Minibinder mutants against a gamma-butyrobetaine hydroxylase-like protein

The target is a gamma-butyrobetaine hydroxylase-like N-terminal domain-containing protein from Nitrospirota, or possibly one domain of it.

Target sequence: MAEIVLEPKDMSWIDKGVLGIEWNDGHRGVYPVRYLRQQCPCAACVDEWTGERRLKADEVPLLIMLQDIESVGRYALQFKWSDGHDTGIYSYQLLRRLCQCDLCQPIKPTQPRSRKLL

Starting 80-residue minibinder: LNRMKRKIIIEQIVYYVDDASPSNIRAMERSLRMIVDDDFDLAREALRVLRREARKSKNPNKRRFLRMLRRVQRYLDALQ

Predicted starting complex, target first:
Amino acid sequence: MAEIVLEPKDMSWIDKGVLGIEWNDGHRGVYPVRYLRQQCPCAACVDEWTGERRLKADEVPLLIMLQDIESVGRYALQFKWSDGHDTGIYSYQLLRRLCQCDLCQPIKPTQPRSRKLL
Amino acid sequence: LNRMKRKIIIEQIVYYVDDASPSNIRAMERSLRMIVDDDFDLAREALRVLRREARKSKNPNKRRFLRMLRRVQRYLDALQ
């Protein structure tokens, strides 16, 4: 089986604060940017020993924006955020795992919470 | 990637033009000033695009948004 080198083909906004990444495997990833910031993998945000998040979810501003995007080699993106944070390097494999689309959310309920009639 | 990232940076803010609150406008001003500090050409392009979109907008905060863009333009002009 030939291995594909995972790379982004295109990026675009799906909605306010929701980044779309089209991958070269044909998948369209869905990334709320506040979620991406909350999932920053750098050592300031994640304890390297335990894997626990140092960054609290509510410490990320409700309006967080991408300030810059840089490629790192052929394997990652580095994001600069509007809160000044710029130490996060997100491998393409990590970004692919972080996708929030309906297909990539294995525990997302197929039915919404109850809208049952009385 | 460079053209893709410039598109992403500018279009991100365009999404907020139609319903930006005063607090979001202040956050956007801060972000735009950081862009001015980093890349004059990107800042000029962003201001051109955002001014055009804001003029078309029906946002009740449209005039506040346009005033913010003028402040950023003055900041850019002062650095050139």
């Amino acid at each position: 089986m030939a291995e594909i080198v995972l790379e982004p083909k295109d990026m675009s906004w799906i909605d306010k604060g929701v980044l779309g990444i089209e991958w070269n495997d044909g998948h369209r990833g869905v990334y709320p940017v506040r979620y991406l910031r909350q999932q920053c993998p750098c050592a300031a945000c994640v304890d390297e020993w335990t894997g626990e998040r140092r960054l609290k979810a509510d410490e990320v501003p409700l309006l967080i924006m991408l300030q810059d995007i840089e490629s790192v080699g052929r394997y990652a993106l580095q994001f600069k955020w509007s809160d000044g944070h710029d130490t996060g390097i997100y491998s393409y494999q990590l970004l692919r795992r972080l996708c929030q689309c309906d297909l990539c959310q294995p525990i997302k309920p197929t039915q919404p919470r109850s809208r049952k009639l009385l | 990637l460079n053209r893709m990232k410039r598109k992403i940076i500018i279009e991100q803010i365009v999404y907020y033009v139609d319903d930006a609150s005063p607090s979001n406008i202040r956050a956007m001003e801060r972000s735009l000033r950081m862009i001015v500090d980093d890349d004059f050409d990107l800042a000029r392009e962003a201001l051109r695009v955002l001014r055009r979109e804001a003029r078309k907008s029906k946002n009740p905060n449209k005039r506040r948004f346009l005033r913010m863009l003028r402040r950023v333009q003055r900041y850019l002009d002062a650095l050139q």

The site spans target strands and loops, with hydrophobic M11, W13, L63, M65, L66 and I69 alongside polar D10, K16, Q67 and D68. The binder meets it with two helices. Every structure and outcome here is predicted, and none rests on a binding measurement.

Each mutant is made from the incumbent, the best design so far, and compared with it. Mutated positions are always the binder's.

1. Q: K to R at position 7 and Y to L at position 15 alter the first helix. K7 salt-bridges target D10 and hydrogen-bonds to M11's backbone; Y15 touches target W13, D15 and K16. What is the predicted outcome? A: Greatly improved binding, making this the incumbent. R7 keeps the lysine's interactions, while L15 rests against target W13 and K16 without the tyrosine's hydrogen bond. These contacts do not explain the gain.

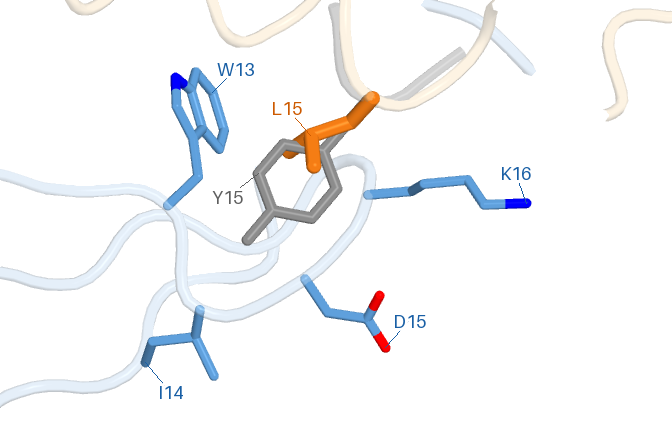
Y to L at position 15, with the old side chain gray, the new one orange, and target W13, I14, D15 and K16 blue. Throughout, dashed lines are the polar contacts of just the one model drawn; the text follows the consensus of the predictions, so the two can differ.

2. Q: Binder E11 grazes target W13, while Q12 lies against target W13, M65 and L66, hydrogen-bonding to L66's backbone. Are E to R at position 11 and Q to N at position 12 likely to make the binder stickier? A: No, it is predicted to be far less sticky. Both new residues touch W13, but N12 loses its other packing despite keeping the hydrogen bond, and the binder shifts. Asparagine may be too short.

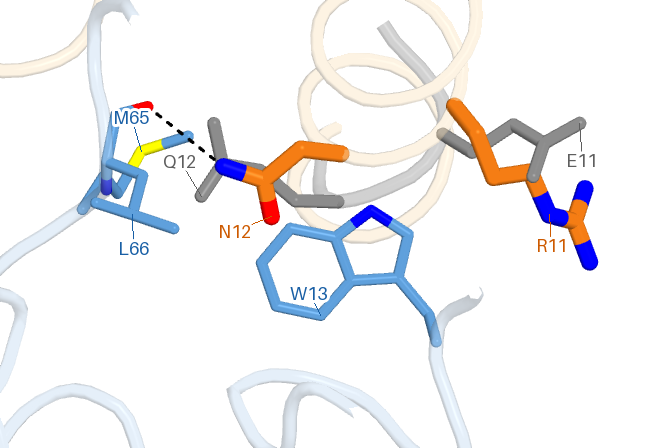
Q to N at position 12 and E to R at position 11, with target W13, M65 and L66.

3. Q: A to P at position 27 and M to K at position 34 replace second-helix residues touching target L63 and target Q67 and S82, respectively. What is the predicted binding consequence? A: None, so the incumbent stays. P27 meets target S82 and K34 salt-bridges target E70, perhaps offsetting the lost packing.

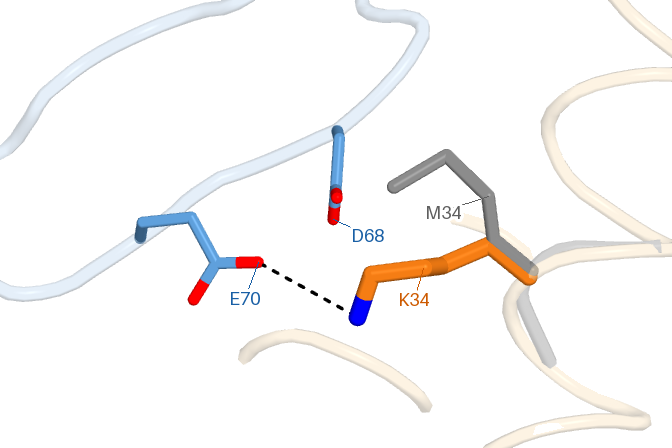
M to K at position 34, with target D68 and E70, the old binder overlaid on the new pose.

4. Q: R to L at position 7 and Q to L at position 12 replace side chains hydrogen-bonded to the target backbone at M11 and L66. Is predicted affinity enhanced? A: No, greatly diminished. The binder cannot be placed reliably, possibly because leucine supplies neither those bonds nor the salt bridge to target D10.

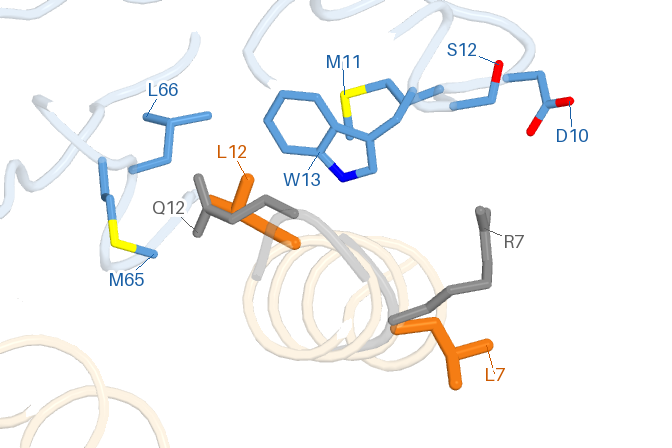
Q to L at position 12 and R to L at position 7, with target D10, M11, W13, M65 and L66.

5. Q: Binder Q12 bonds to target L66, and I35 brushes target Q67. What outcome is predicted for Q to M at position 12 with I to S at position 35? A: Severely impaired binding. M12 keeps the glutamine's neighbours but lacks its hydrogen bond, and S35 makes no lasting contact. Packing alone may not suffice at position 12, though either mutation could be responsible.

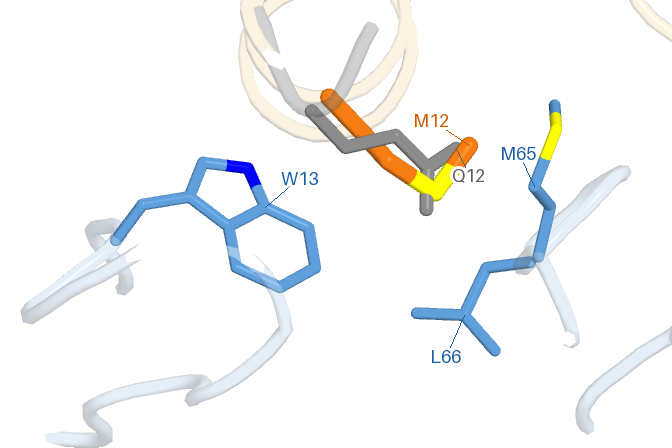
Q to M at position 12, with target W13, M65 and L66.

6. Q: Binder I8 nestles among target M11, S12, W13, L19 and I69, while D19, in a binder loop, salt-bridges target K16. Should I to M at position 8 and D to A at position 19 make the binder stickier? A: No, it is expected to be much less sticky. No dependable bound arrangement emerges. Methionine may fit poorly, and alanine cannot form the salt bridge.

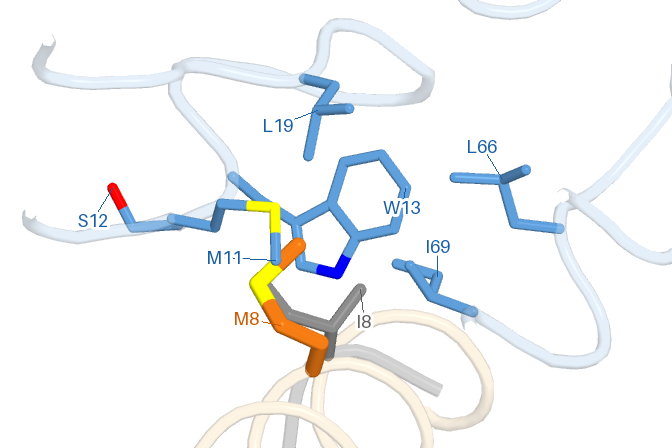
I to M at position 8, with target M11, S12, W13, L19, L66 and I69.

7. Q: R to L at position 7 and D to Q at position 38 replace the salt-bridge partners of target D10 and K80. Which word describes the predicted binding consequence? A: Decline. L7 has no stable contact, Q38 only skims target E70, and the binder moves. Losing the arginine's grip plausibly contributes.

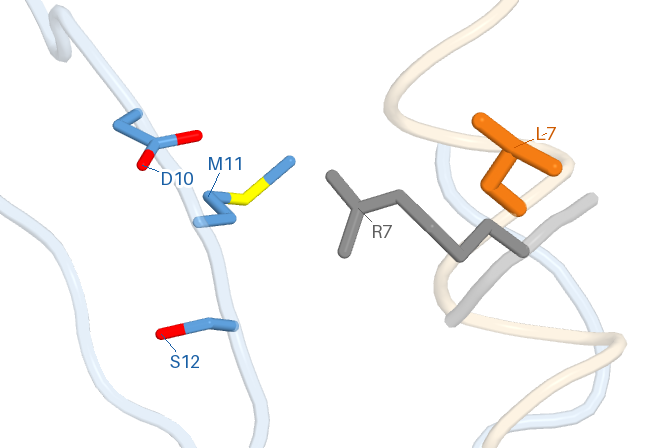
R to L at position 7, with target D10, M11 and S12.

8. Q: Binder K5 pairs with target D68 and E70, and I9 touches target Q67. Do K to M at position 5 and I to H at position 9 enhance predicted affinity? A: No, it falls sharply. M5 lies against target I69 and E70, and H9 hydrogen-bonds to I69's backbone. The binder shifts, perhaps to accommodate histidine, and its I8 loses target I69.

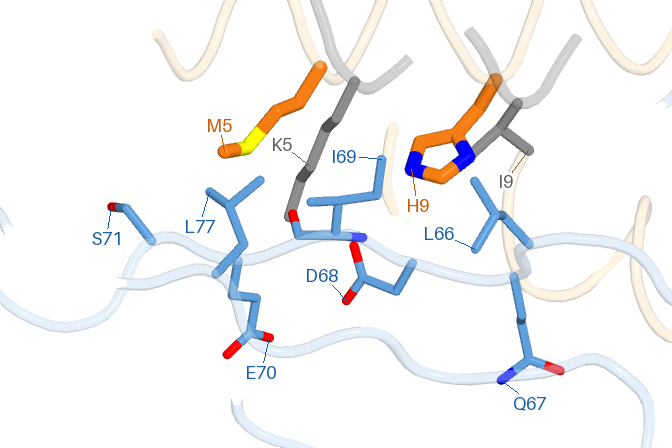
K to M at position 5 and I to H at position 9, with target L66, Q67, D68, I69 and E70.

9. Q: Binder I13 grazes target M65, and D38 pairs with target K80. What outcome is predicted for I to Y at position 13 with D to R at position 38? A: Improved binding, and both mutations are carried forward. Binder Y13 and Y16 now press against M65, while R38 merely brushes target Q67 and K80. Added packing may outweigh the lost salt bridge, though neither mutation is tested alone.

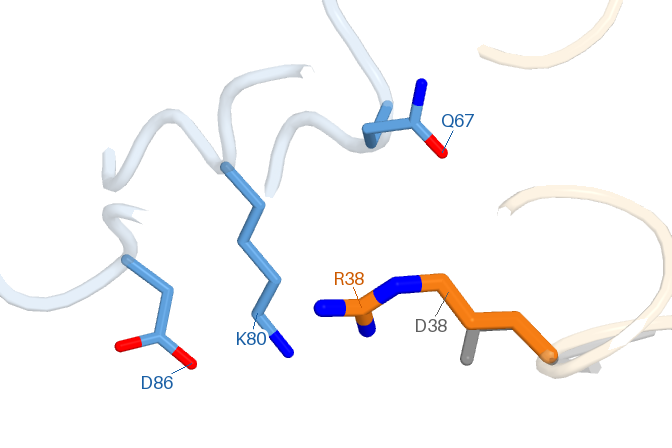
D to R at position 38, with target Q67, K80 and D86.

10. Q: Binder I35 now packs against target Q67 and hydrogen-bonds to it through the backbone; R38 grazes it. Are I to Y at position 35 and R to Q at position 38 likely to add stickiness? A: No, a large loss is predicted. Y35 only skims target Q67 and D68, and Q38 has no regular partner. Tyrosine may be too bulky here.

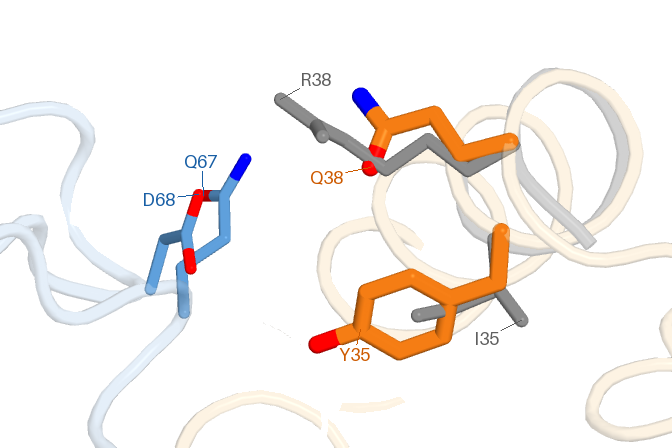
I to Y at position 35 and R to Q at position 38, with target Q67 and D68, the old binder overlaid on the new pose.

11. Q: I to R at position 8 and E to R at position 11 replace a residue in the target's hydrophobic patch and one grazing target W13. What is the modelled binding consequence? A: Decline. Both arginines touch W13, and R8 bonds to target M11's backbone but misses L19 and I69. A charge probably suits this patch poorly.

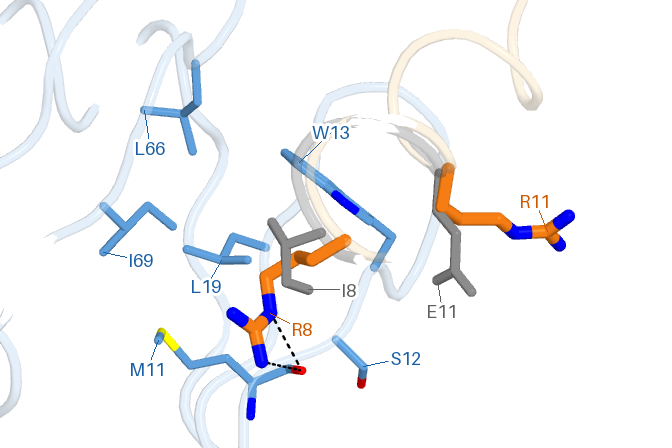
I to R at position 8 and E to R at position 11, with target M11, W13, L19 and I69.

12. Q: Binder N24 touches target L63, while S31 touches target M65 and hydrogen-bonds to Q67. Do N to L at position 24 and S to T at position 31 enhance computed affinity? A: No, it is greatly diminished. The binder shifts and neither new residue holds a contact. Threonine's extra methyl group may crowd a close approach, though leucine could also contribute.

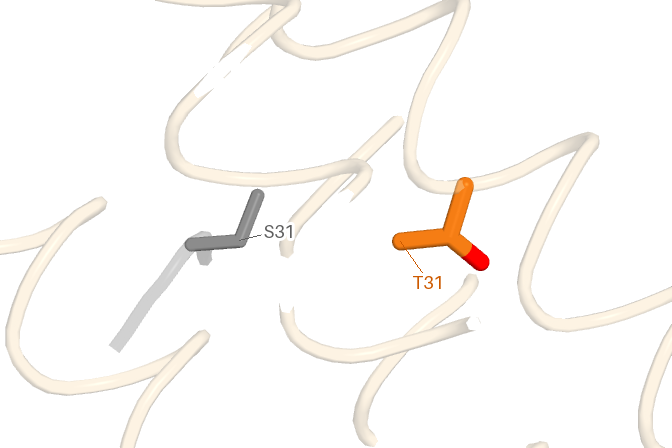
S to T at position 31, the old binder overlaid on the new pose, with no target residue near enough to draw.

13. Q: Binder M28 rests on target M65, and R30 has no stable contact. What outcome is predicted for M to I at position 28 with R to K at position 30? A: Essentially unchanged binding, so neither is kept. I28 still meets M65, and K30 brushes target S82 and D83. Both mutations apparently preserve enough of the original chemistry.

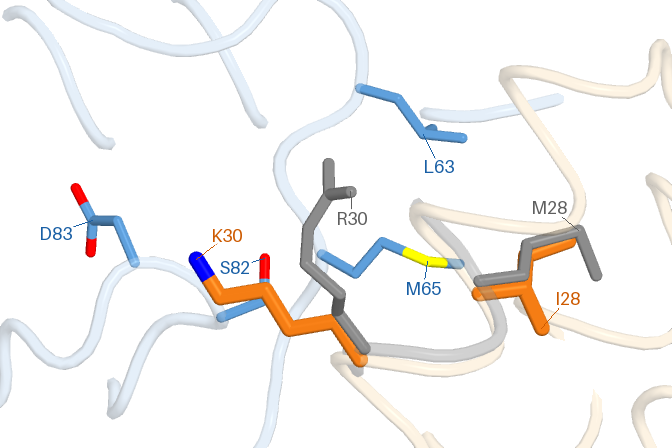
M to I at position 28 and R to K at position 30, with target L63, M65, S82 and D83.

14. Q: Binder N2 has no regular target partner, and I35 engages target Q67. Should N to S at position 2 and I to V at position 35 make the binder stickier? A: No, predicted binding is about the same, and the incumbent stays. S2 remains unengaged. V35 loses the packing but keeps the backbone hydrogen bond, suggesting a slightly smaller side chain suffices.

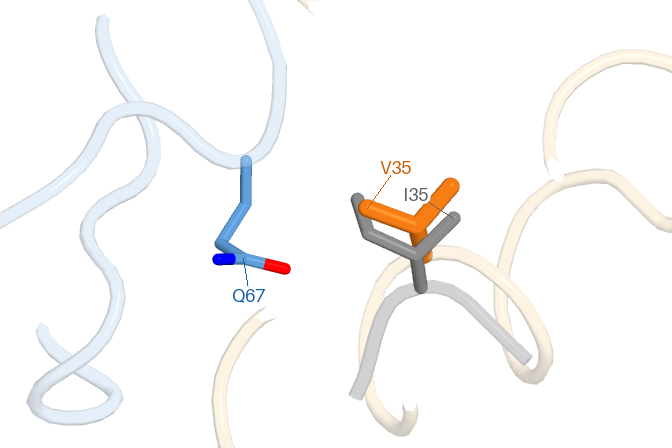
I to V at position 35, with target Q67.

15. Q: Binder K5 salt-bridges target D68 and touches I69; E11 skims target W13. Which word describes the predicted binding consequence of K to H at position 5 with E to V at position 11? A: None, and neither is kept. H5 hydrogen-bonds to I69's backbone and V11 leans on W13, possibly compensating for the lost salt bridge.

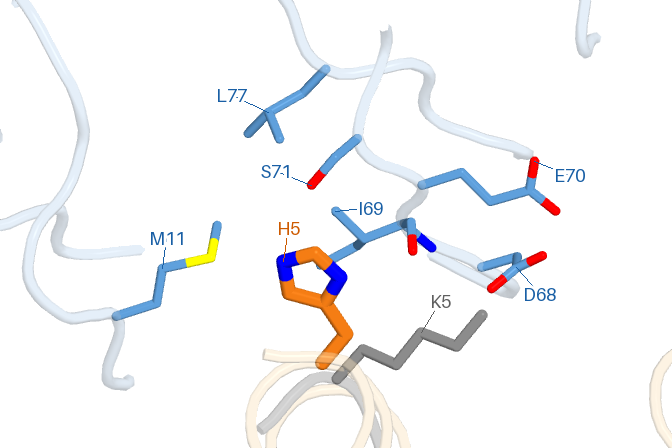
K to H at position 5, with target D68, I69 and E70.

16. Q: Binder R7 holds target D10 and M11, while I9 lies against target L66 and Q67. Do R to K at position 7 and I to K at position 9 enhance predicted affinity? A: No, it drops steeply. K7 makes no lasting contact, and K9 takes over target D68 from binder K5. Since K7 does engage the target in the starting design, the new charge at position 9 may be unsettling the helix.

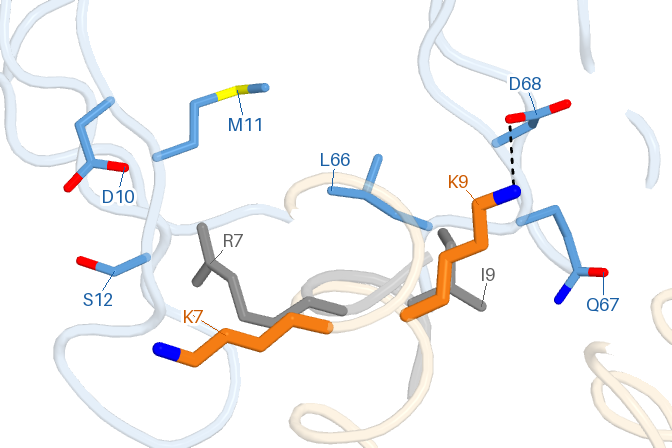
I to K at position 9 and R to K at position 7, with target D10, M11, L66, Q67 and D68.

17. Q: D to V at position 19 and I to F at position 35 replace a salt-bridge partner of target K16 and a packing partner of target Q67. What is the predicted outcome? A: Impaired binding. V19 touches K16 without pairing charges, and F35 keeps only the backbone hydrogen bond. The missing charge or the ring's bulk may be the cause.

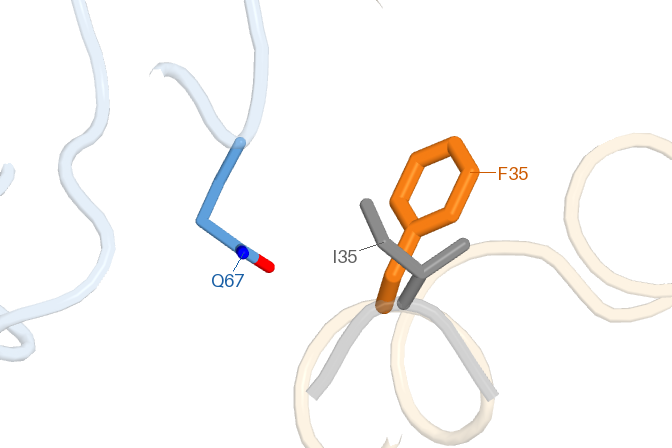
I to F at position 35, with target Q67.

18. Q: Binder R7 holds target D10 and M11, and L15 covers target W13 and K16. Are R to L at position 7 and L to D at position 15 likely to make the binder stickier? A: No, it is predicted to be less sticky. L7 disengages, and the new aspartate touches only K16. Losing the arginine's bonds and the W13 packing could both matter.

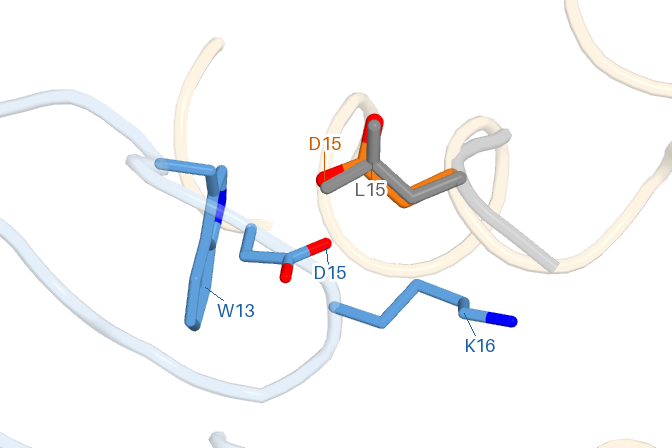
L to D at position 15, with target W13, D15 and K16.

The best design overall is mutant 9, predicted to bind far better than the start. It carries K to R at position 7, I to Y at position 13, Y to L at position 15 and D to R at position 38.

Final sequence: LNRMKRRIIIEQYVLYVDDASPSNIRAMERSLRMIVDRDFDLAREALRVLRREARKSKNPNKRRFLRMLRRVQRYLDALQ

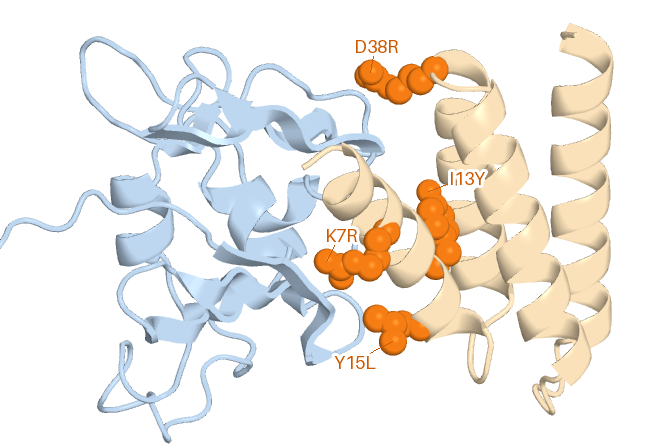
The final complex, with the target pale blue, the binder pale orange and side chains that differ from the start as orange spheres.

The predictions favor a first helix that combines hydrophobic packing with hydrogen bonds to the target backbone. Arginine at position 7 reaches target D10 and M11, isoleucine at 8 fills the patch around target W13 and I69, and glutamine at 12 bonds to target L66. Leucine at 15 covers target W13, tyrosines at 13 and 16 cover target M65, and aspartate at 19 pairs with target K16. On the second helix, they favor a small serine at 31 and isoleucine or valine at 35, beside target Q67. Positions 2, 27, 28, 30 and 34 appear more tolerant, and the salt bridge to target K80 seems dispensable.

Because the mutations come in pairs, individual effects remain inferences. The predictions nonetheless disfavor replacing binder R7, I8 or Q12, putting histidine or lysine at 9, removing the charge at 19, or placing an aromatic ring at 35.